Substitutions in a minibinder against RfaH

The target is the transcription antitermination protein RfaH from Cellvibrionales.

Target sequence: MESWFLLQTKSKQEGRAVENLERQGVKSFCPMIKVEKLSRGSRVVKEEALFPGYLFVNFDQSSVSSTTVRSTRGVSHFVTSAGLPVKVPESLINQLMLRTDAGNDETVSSLPSKGERLQIIDGPFRGLNAVFSQPDGDRRAIVLINLLNQQVSASLPFASLVADERVDV

Starting binder: SEKNYSKKAQELAEGFMIFLRAPFGDLKKLSPKEIRKIYRWIRIIFGDNPEVEEFARLRFREAQ

The predicted pose of the binder on its target:
Amino acid sequence: MESWFLLQTKSKQEGRAVENLERQGVKSFCPMIKVEKLSRGSRVVKEEALFPGYLFVNFDQSSVSSTTVRSTRGVSHFVTSAGLPVKVPESLINQLMLRTDAGNDETVSSLPSKGERLQIIDGPFRGLNAVFSQPDGDRRAIVLINLLNQQVSASLPFASLVADERVDV
Amino acid sequence: SEKNYSKKAQELAEGFMIFLRAPFGDLKKLSPKEIRKIYRWIRIIFGDNPEVEEFARLRFREAQ
């Protein structure tokens, strides 16, 4: 019976791995999304792997050897748990395919909306809420933070910020 | 906290939790950068299904 497994690919070789696995008759899936980003002050749309460095494969271990899959160009190794390749539930794969299907033209913004509430998850303000004001270059955001009953403006890396839903439950 | 979630939401969130444990292992030891990445993934994958998104965020937080 065919099952879904998780592979780690060589750095930035997801596409190469997909092509080579297909040539060997192994079904593979690398979920891709369109992401709106800032680049030099302009909004651009880029297609990116949803899980960089990872690839899903579907095969029957009785029909195709794991060694054949592992030795494919672009593949590094199977992701394992307790020494065995991890099986990925089909329901998750189906959701990923629905959300990342090539015919789906939905584009995901990497930027918060002005006034959006964020949670600070890194740095000296970790644990505080912030309100997004505007980008500050490609990698930072100007946010408003409440400190000692005063609202202050700060420039924080986007990497320190997440959407403020269900983080503080 | 007492909200009941549909069987579909539970199955999808549980599948996502299985996926997360494979590359990351112990979800209690994630860096802030990894946590941010996982929350972004939940929003992207489940954002068209608010119940699933909510339950996936809850399950991830419970695992930390």
């Amino acid at each position: 019976m065919e099952s879904w497994f998780l592979l780690q690919t060589k750095s930035k070789q997801e596409g190469r791995a997909v092509e080579n696995l297909e040539r060997q008759g192994v079904k593979s899936f690398c979920p891709m999304i369109k992401v709106e980003k800032l680049s030099r002050g302009s909004r651009v749309v880029k297609e990116e792997a949803l899980f960089p460095g990872y690839l899903f494969v579907n095969f029957d271990q009785s029909s195709v050897s794991s060694t054949t899959v592992r030795s494919t160009r672009g593949v590094s190794h199977f992701v394992t748990s307790a020494g065995l390749p991890v099986k990925v539930p089909e329901s998750l794969i189906n959701q990923l395919m629905l959300r990342t299907d090539a015919g789906n033209d939905e584009t995901v913004s990497s930027l918060p909306s002005k006034g959006e509430r964020l949670q600070i998850i890194d740095g000296p303000f970790r644990g505080l809420n912030a309100v997004f004001s505007q980008p500050d270059g490609d990698r930072r955001a100007i946010v408003l933070i409440n400190l000692l009953n005063q609202q202050v403006s700060a420039s924080l890396p986007f990497a320190s910020l997440v959407a403020d839903e269900r983080v503080d439950v | 906290s007492e909200k009941n979630y549909s069987k579909k939401a539970q199955e999808l969130a549980e599948g996502f939790m299985i996926f997360l444990r494979a590359p990351f292992g112990d979800l209690k030891k994630l860096s802030p950068k990894e946590i941010r990445k996982i929350y972004r993934w939940i929003r992207i994958i489940f954002g068209d299904n608010p119940e699933v998104e909510e339950f996936a965020r809850l399950r991830f937080r419970e695992a930390q």

All structures and binding outcomes here were computed, not measured.

1. The first mutant combined F16V, I45Y and F46S. In the starting binder, which served as the reference, Phe16 grazed target Leu92 and Phe46 rested on target Gln95. Ile45 packed against target Leu50, Phe51 and Leu96, and its backbone hydrogen-bonded to Gln95 and Arg99. Should these substitutions be adopted, the prediction ran, the target would be held far more weakly. No reliable pose emerged. Tyrosine may have been too large for the Ile45 site, although shrinking either phenylalanine could also have been responsible.

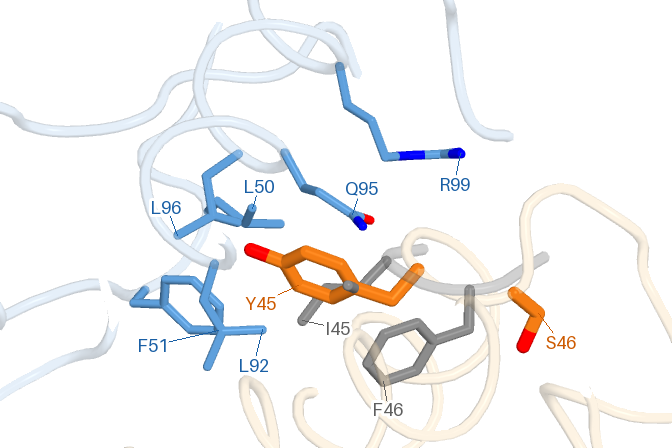
I45Y and F46S near target Leu50, Phe51, Gln95 and Leu96, with old side chains gray, new ones orange and target residues blue. Dashes in these pictures mark polar contacts in a single prediction; a bond that most other predictions lack is treated as absent in the text.

2. Next came Y39S, I45W and D48Y. Binder Tyr39 lay against target Val167, Ile45 occupied its hydrophobic site, and Asp48 formed a salt bridge with target Arg99. The bottom line was far poorer predicted binding. The model could not place this mutant with confidence. Crowding by tryptophan and loss of the charge pair were both plausible causes.

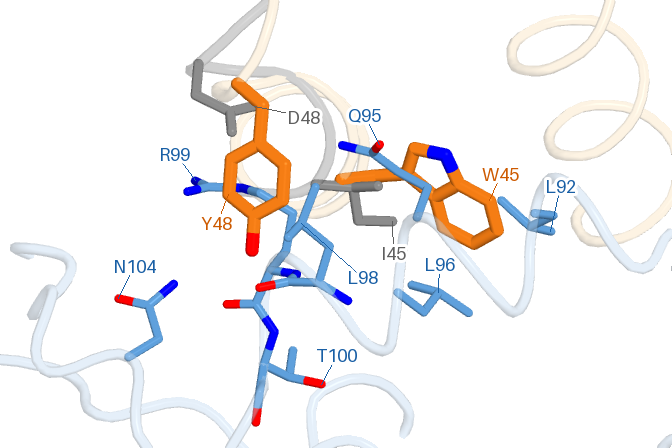
I45W and D48Y overlaid on the reference pose, near target Gln95, Leu96 and Arg99.

3. D48G stood alone, removing the binder loop side chain that packed and paired with target Arg99. Predicted binding with this substitution worsened. Gly48 barely reached the arginine, and the salt bridge was gone. The aspartate probably helped secure this loop to the target, and glycine may also have made the loop floppier.

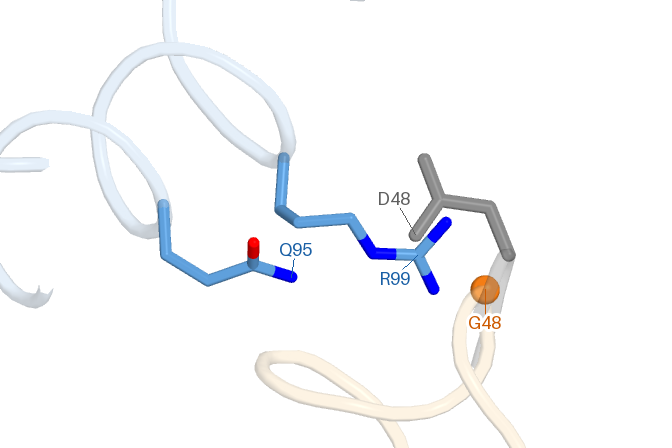
D48G beside target Gln95 and Arg99.

4. F19S replaced a ring in the binder's first helix that nestled among target Leu6, Phe51, Phe56 and Leu92. On the matter of F19S, predicted binding suffered greatly. Ser19 only brushed those residues, and new contacts from binder Ile18 to target Val86 and binder Ala22 to target Tyr54 did not compensate. A small polar side chain presumably left this hydrophobic pocket unfilled.

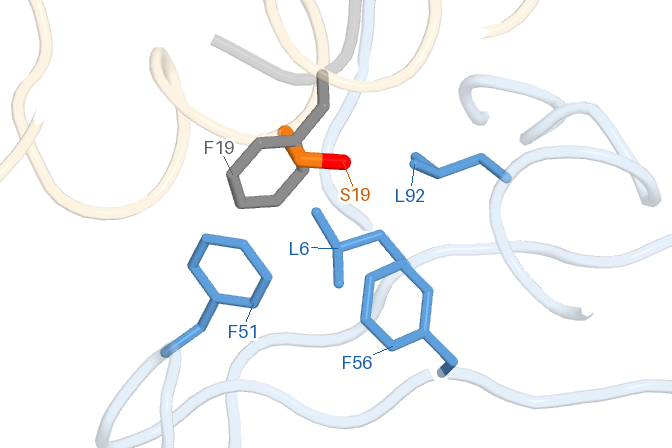
F19S among target Leu6, Phe51, Phe56 and Leu92.

5. R36S, R40Y and F46E all fell in the binder's second helix. Arg36 packed on target Ala159 and Val162, Arg40 skimmed target Val35, and Phe46 leaned on target Gln95. With these adopted, the target was expected to be held far more weakly. No dependable pose was found. Serine lacks the long stem with which arginine covers nonpolar surface, and glutamate put a charge where a ring had been, but the individual effects could not be separated.

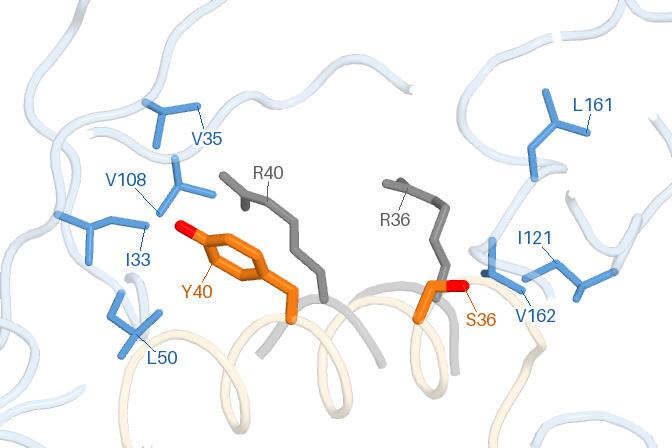
R36S and R40Y overlaid on the reference pose, near target Val35, Val108 and Val162.

6. This mutant carried K8R in the binder's first helix and E51D and F55L in its third. None of the original residues touched the target consistently. The bottom line was improved predicted binding, and the mutant became the reference. Arg8 made light contact with target Gln95, binder Asp51 and Leu55 still had no steady partner, and binder Arg43 lost its salt bridge to target Glu116. These contacts hardly explained the gain. Arginine's reach may have helped, as may a subtle adjustment of the binder's fold.

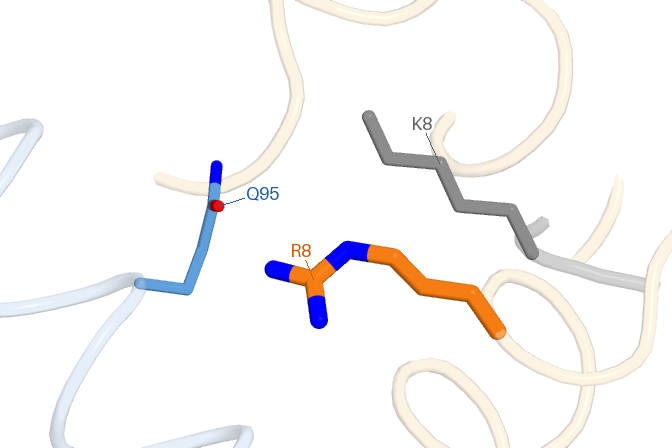
K8R beside target Gln95.

7. R8M, K33R and R61T were made on the new reference. Binder Arg8 grazed target Gln95, Lys33 had no regular partner, and Arg61 brushed target Glu165 and Val167. Modelled binding with these substitutions worsened sharply, and the mutant had no credible pose. Methionine could not offer arginine's hydrogen bonds, but such faint original contacts did not account for so large a loss.

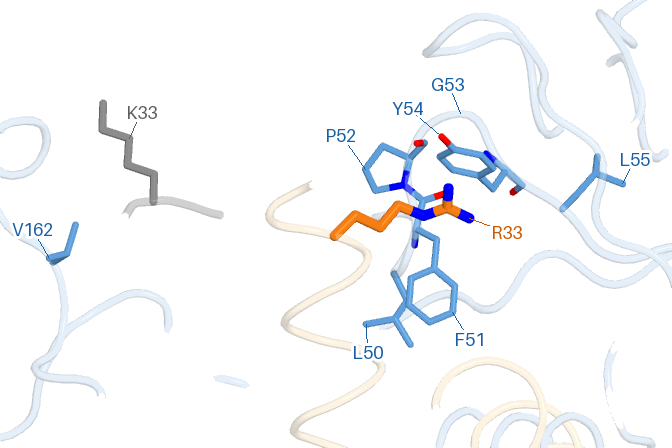
K33R overlaid on the reference pose, with target Leu50, Phe51, Tyr54 and Val162.

8. R61N changed only the binder arginine that lightly touched target Glu165 and Val167. As for this substitution, predicted binding was essentially unaffected, and the reference was kept. Asn61 made no lasting contact, which suggested that the arginine had contributed little and that its removal alone did not explain the previous mutant's result.

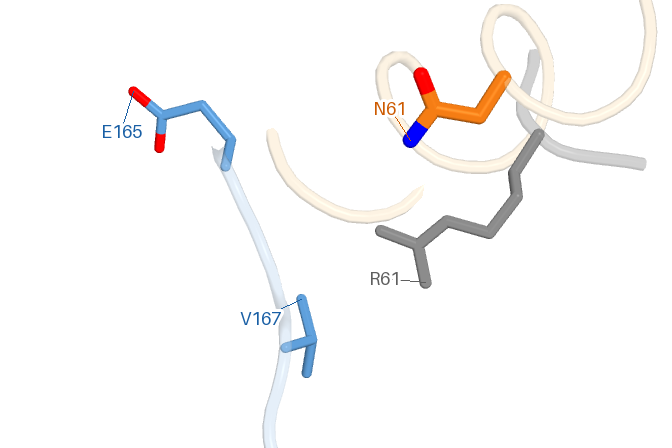
R61N near target Glu165 and Val167.

9. R36K, Y39W and F46R were tried together. In the reference, binder Arg36 lay on target Val162 and Ala163, Tyr39 on target Glu165, and Phe46 on target Leu92 and Gln95. Were they adopted, the model indicated, the target would be held much more weakly. It gave no trustworthy pose. The first two swaps preserved charge or aromatic character, making a charged arginine beside target Leu92 a natural suspect, though an unconfirmed one.

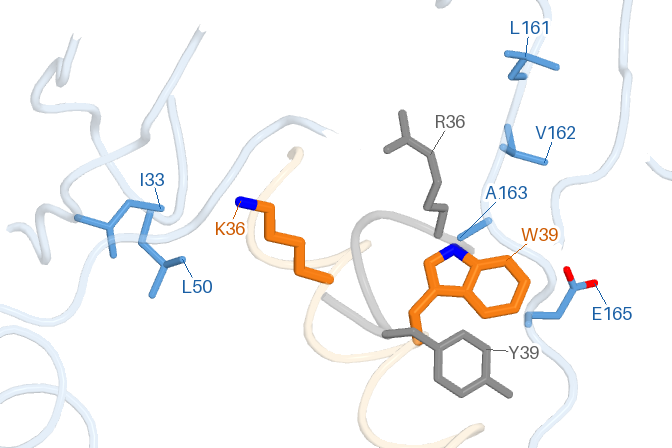
R36K and Y39W overlaid on the reference pose, near target Val162, Ala163 and Glu165.

10. The next mutant joined R36D, I45V and D48E. Binder Arg36 packed on target Val162 and Ala163, Ile45 on target Phe51 and Leu96, and Asp48 on target Arg99 while hydrogen-bonding to Gln95. The bottom line was poorer predicted binding. Asp36 touched target Val167 instead. Val45 retained Leu96 and the backbone bond to Gln95 but lost Phe51 and the bond to Arg99, and Glu48 sat close to the similarly charged target Glu106. Binder Trp41 also stopped packing on target Leu50, while binder Ala22 and Asn49 picked up target Val79 and Gln95, respectively. Looser packing and charge repulsion may both have contributed.

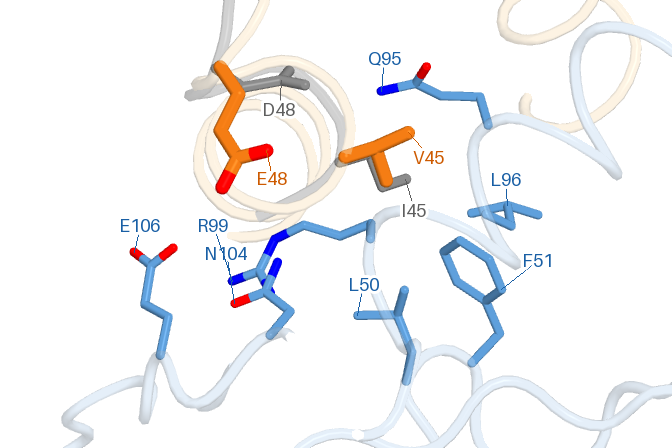
I45V and D48E near target Phe51, Leu96, Arg99 and Glu106.

11. E11D shortened a side chain in the binder's first helix that only just touched target Ser91. Computed binding with this substitution worsened greatly, and no convincing pose remained. The contacts did not explain this. Aspartate suits helices less well than glutamate, so it may have unsettled the helix that carries Phe19.

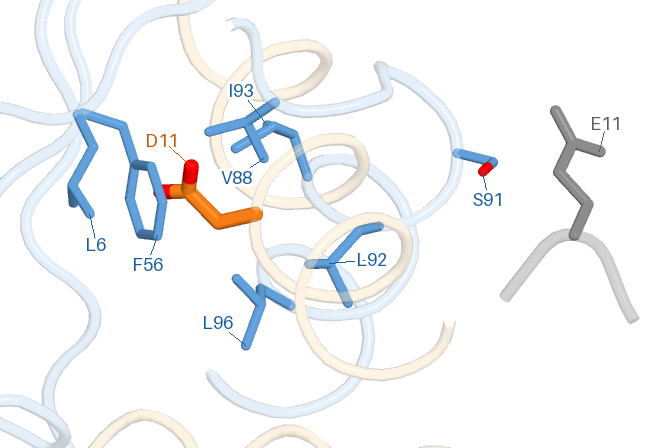
E11D overlaid on the reference pose, near target Ser91 and Leu92.

12. L12F, P32E and Y39F altered binder residues that rested on target Ser91, Ile121 and Glu165, respectively. On the matter of these substitutions, predicted binding suffered badly. The mutant's placement was uncertain. A rigid ring may have fitted poorly where leucine met the target helix, but L12F was not tested alone.

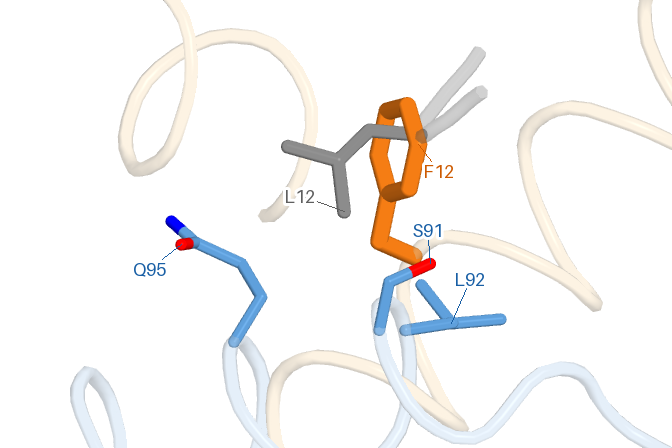
L12F overlaid on the reference pose, near target Ser91, Leu92 and Gln95.

13. W41M replaced a binder tryptophan that packed on target Leu50 and Phe51 and hydrogen-bonded to the Leu50 backbone. Should it be adopted, the forecast was, the target would be held more weakly. Met41 kept the packing but lost the hydrogen bond. New contacts from binder Glu11, Leu12 and Ala22 to target Ser91, Leu92 and Val79, respectively, did not make up the difference. Tryptophan probably suited this spot because it combines a broad nonpolar face with an NH donor, which methionine's side chain lacks.

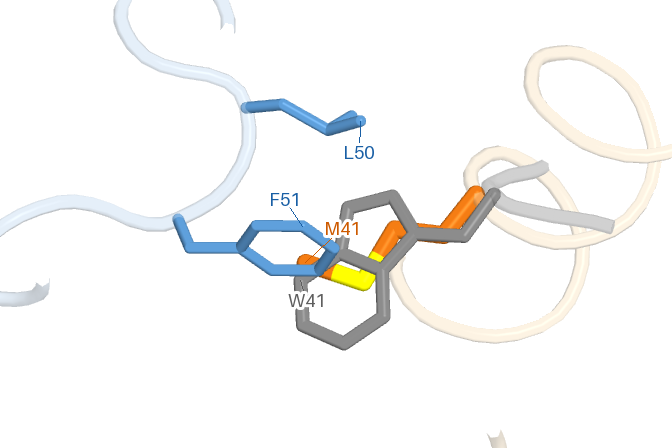
W41M beside target Leu50 and Phe51.

14. P23V exchanged a proline in the binder's first helix that sat against target Tyr54. The bottom line was improved predicted binding, so P23V was carried forward in a new reference. Val23 packed on the same tyrosine, and the contacts alone did not reveal the advantage. Valine may have fitted the ring better, or relaxed the helix by removing proline's backbone constraint.

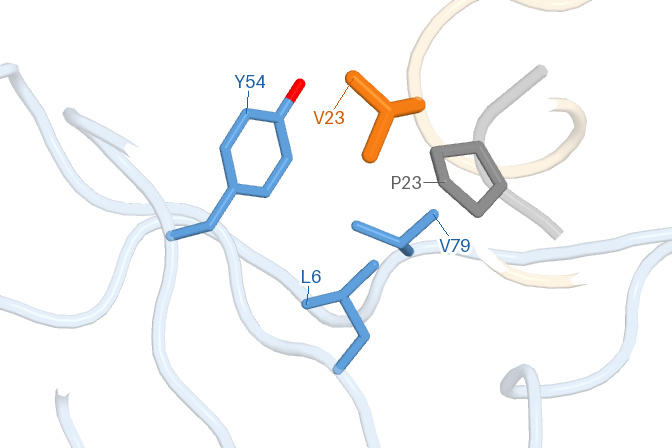
P23V near target Leu6, Tyr54 and Val79.

15. F16A, F19I and D48T followed. Binder Phe16 grazed target Leu92, Phe19 packed on target Leu6, Phe51 and Phe56, and Asp48 engaged target Gln95 and Arg99. Predicted binding with these substitutions worsened substantially. Ala16 still grazed Leu92, Ile19 traded Leu6 for Leu92, and Thr48 scarcely reached either of the aspartate's partners. Binder Leu12 also lost target Gln95, and binder Ile45 lost target Phe51. The result agreed with the earlier losses from F19S and D48G, though the blame could not be divided.

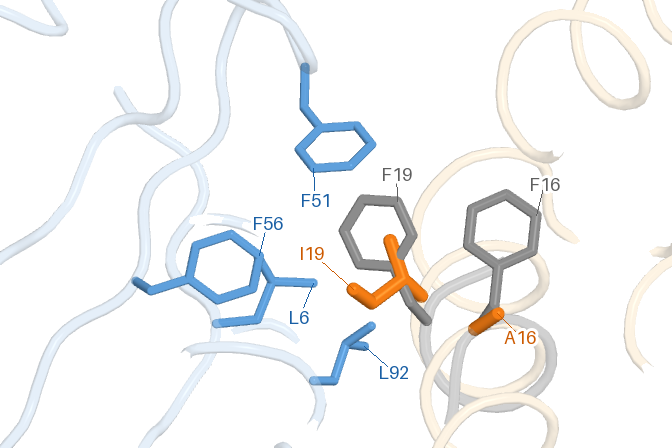
F19I and F16A among target Leu6, Phe51, Phe56 and Leu92.

16. Y39K changed a binder tyrosine that had no persistent target contact in the current reference. As for Y39K, predicted binding was about the same, and it was not retained. Lys39 formed a salt bridge with target Asp168. Charge pairs at the edge of an interface often bring little, because both partners are already well served by water, and that may have applied here.

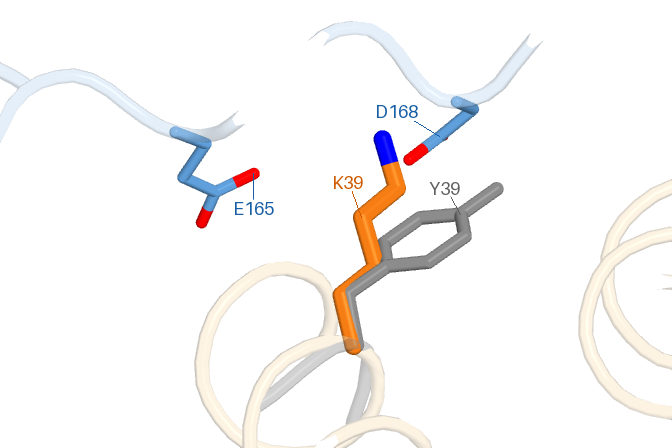
Y39K near target Glu165 and Asp168, with the reference binder overlaid on the mutant's pose.

17. P32D replaced a proline in the binder's second helix that lightly brushed target Ile121 and Ala159. Were it adopted, the target was predicted to be held about equally tightly, so the reference stayed. Asp32 had no steady partner. The proline's contacts seemed dispensable, and tolerance of an acid here made P32E a less likely culprit in mutant 12.

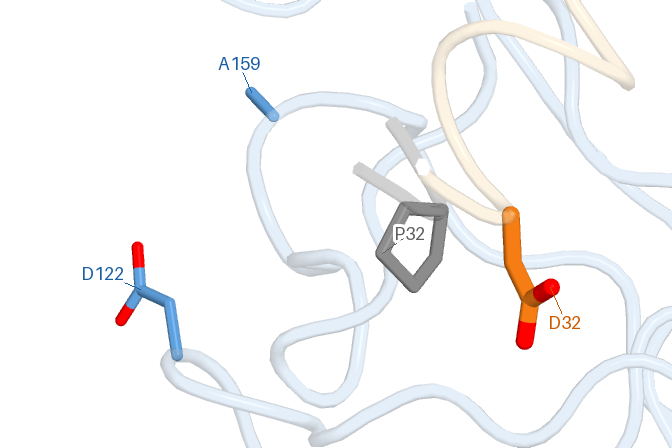
P32D near target Asp122 and Ala159.

18. L58V shortened a residue in the binder's third helix that made no sustained contact with the target. The bottom line was essentially unchanged predicted binding, and the reference was kept. Val58 likewise stayed clear of the target, so the position probably mattered little to recognition.

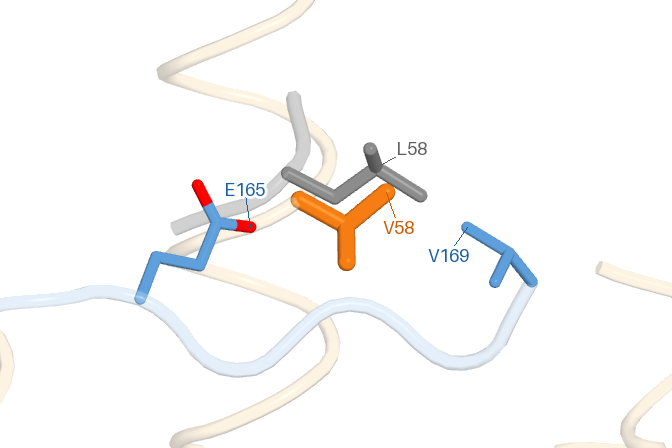
L58V with target Glu165 and Val169.

The best design was mutant 14, carrying K8R, E51D, F55L and P23V. It was predicted to bind far better than the starting binder, and its interface was modelled with confidence.

Final binder: SEKNYSKRAQELAEGFMIFLRAVFGDLKKLSPKEIRKIYRWIRIIFGDNPDVEELARLRFREAQ

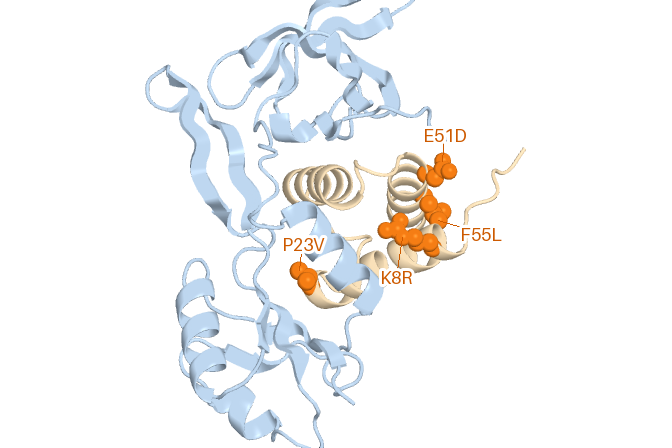
The final complex, with the target pale blue, the binder pale orange and side chains that differ from the start shown as orange spheres.

The predictions favored a binder that covered the target's hydrophobic surface with its first two helices. In the first, position 19 called for a large nonpolar side chain, with phenylalanine best of those tried against target Leu6, Phe51 and Phe56. Valine was preferred to proline at position 23, against target Tyr54. Binder Leu12, Ile18 and Ala22 added packing, and Arg8 hydrogen-bonded to target Gln95 in the final model.

In the second helix, position 41 favored tryptophan, which both packed on target Leu50 and bonded to its backbone. Binder Ile44, Ile45 and Phe46 covered target Ile33, Leu50, Phe51, Leu92, Leu96 and Val108, while Arg36 lay on target Phe158 and Val162. Every replacement at 36, 45 or 46 came in a mutant with weaker predicted binding, though always alongside other substitutions. The following loop favored a short acid, Asp48, beside target Gln95 and Arg99.

The changes to avoid, by these predictions, were shrinking binder Phe19, removing the hydrogen-bond donor of Trp41, replacing Asp48 and shortening Glu11 to aspartate. Binder positions 32, 39, 58 and 61 each tolerated a single substitution but gained nothing from it, even when a new salt bridge formed.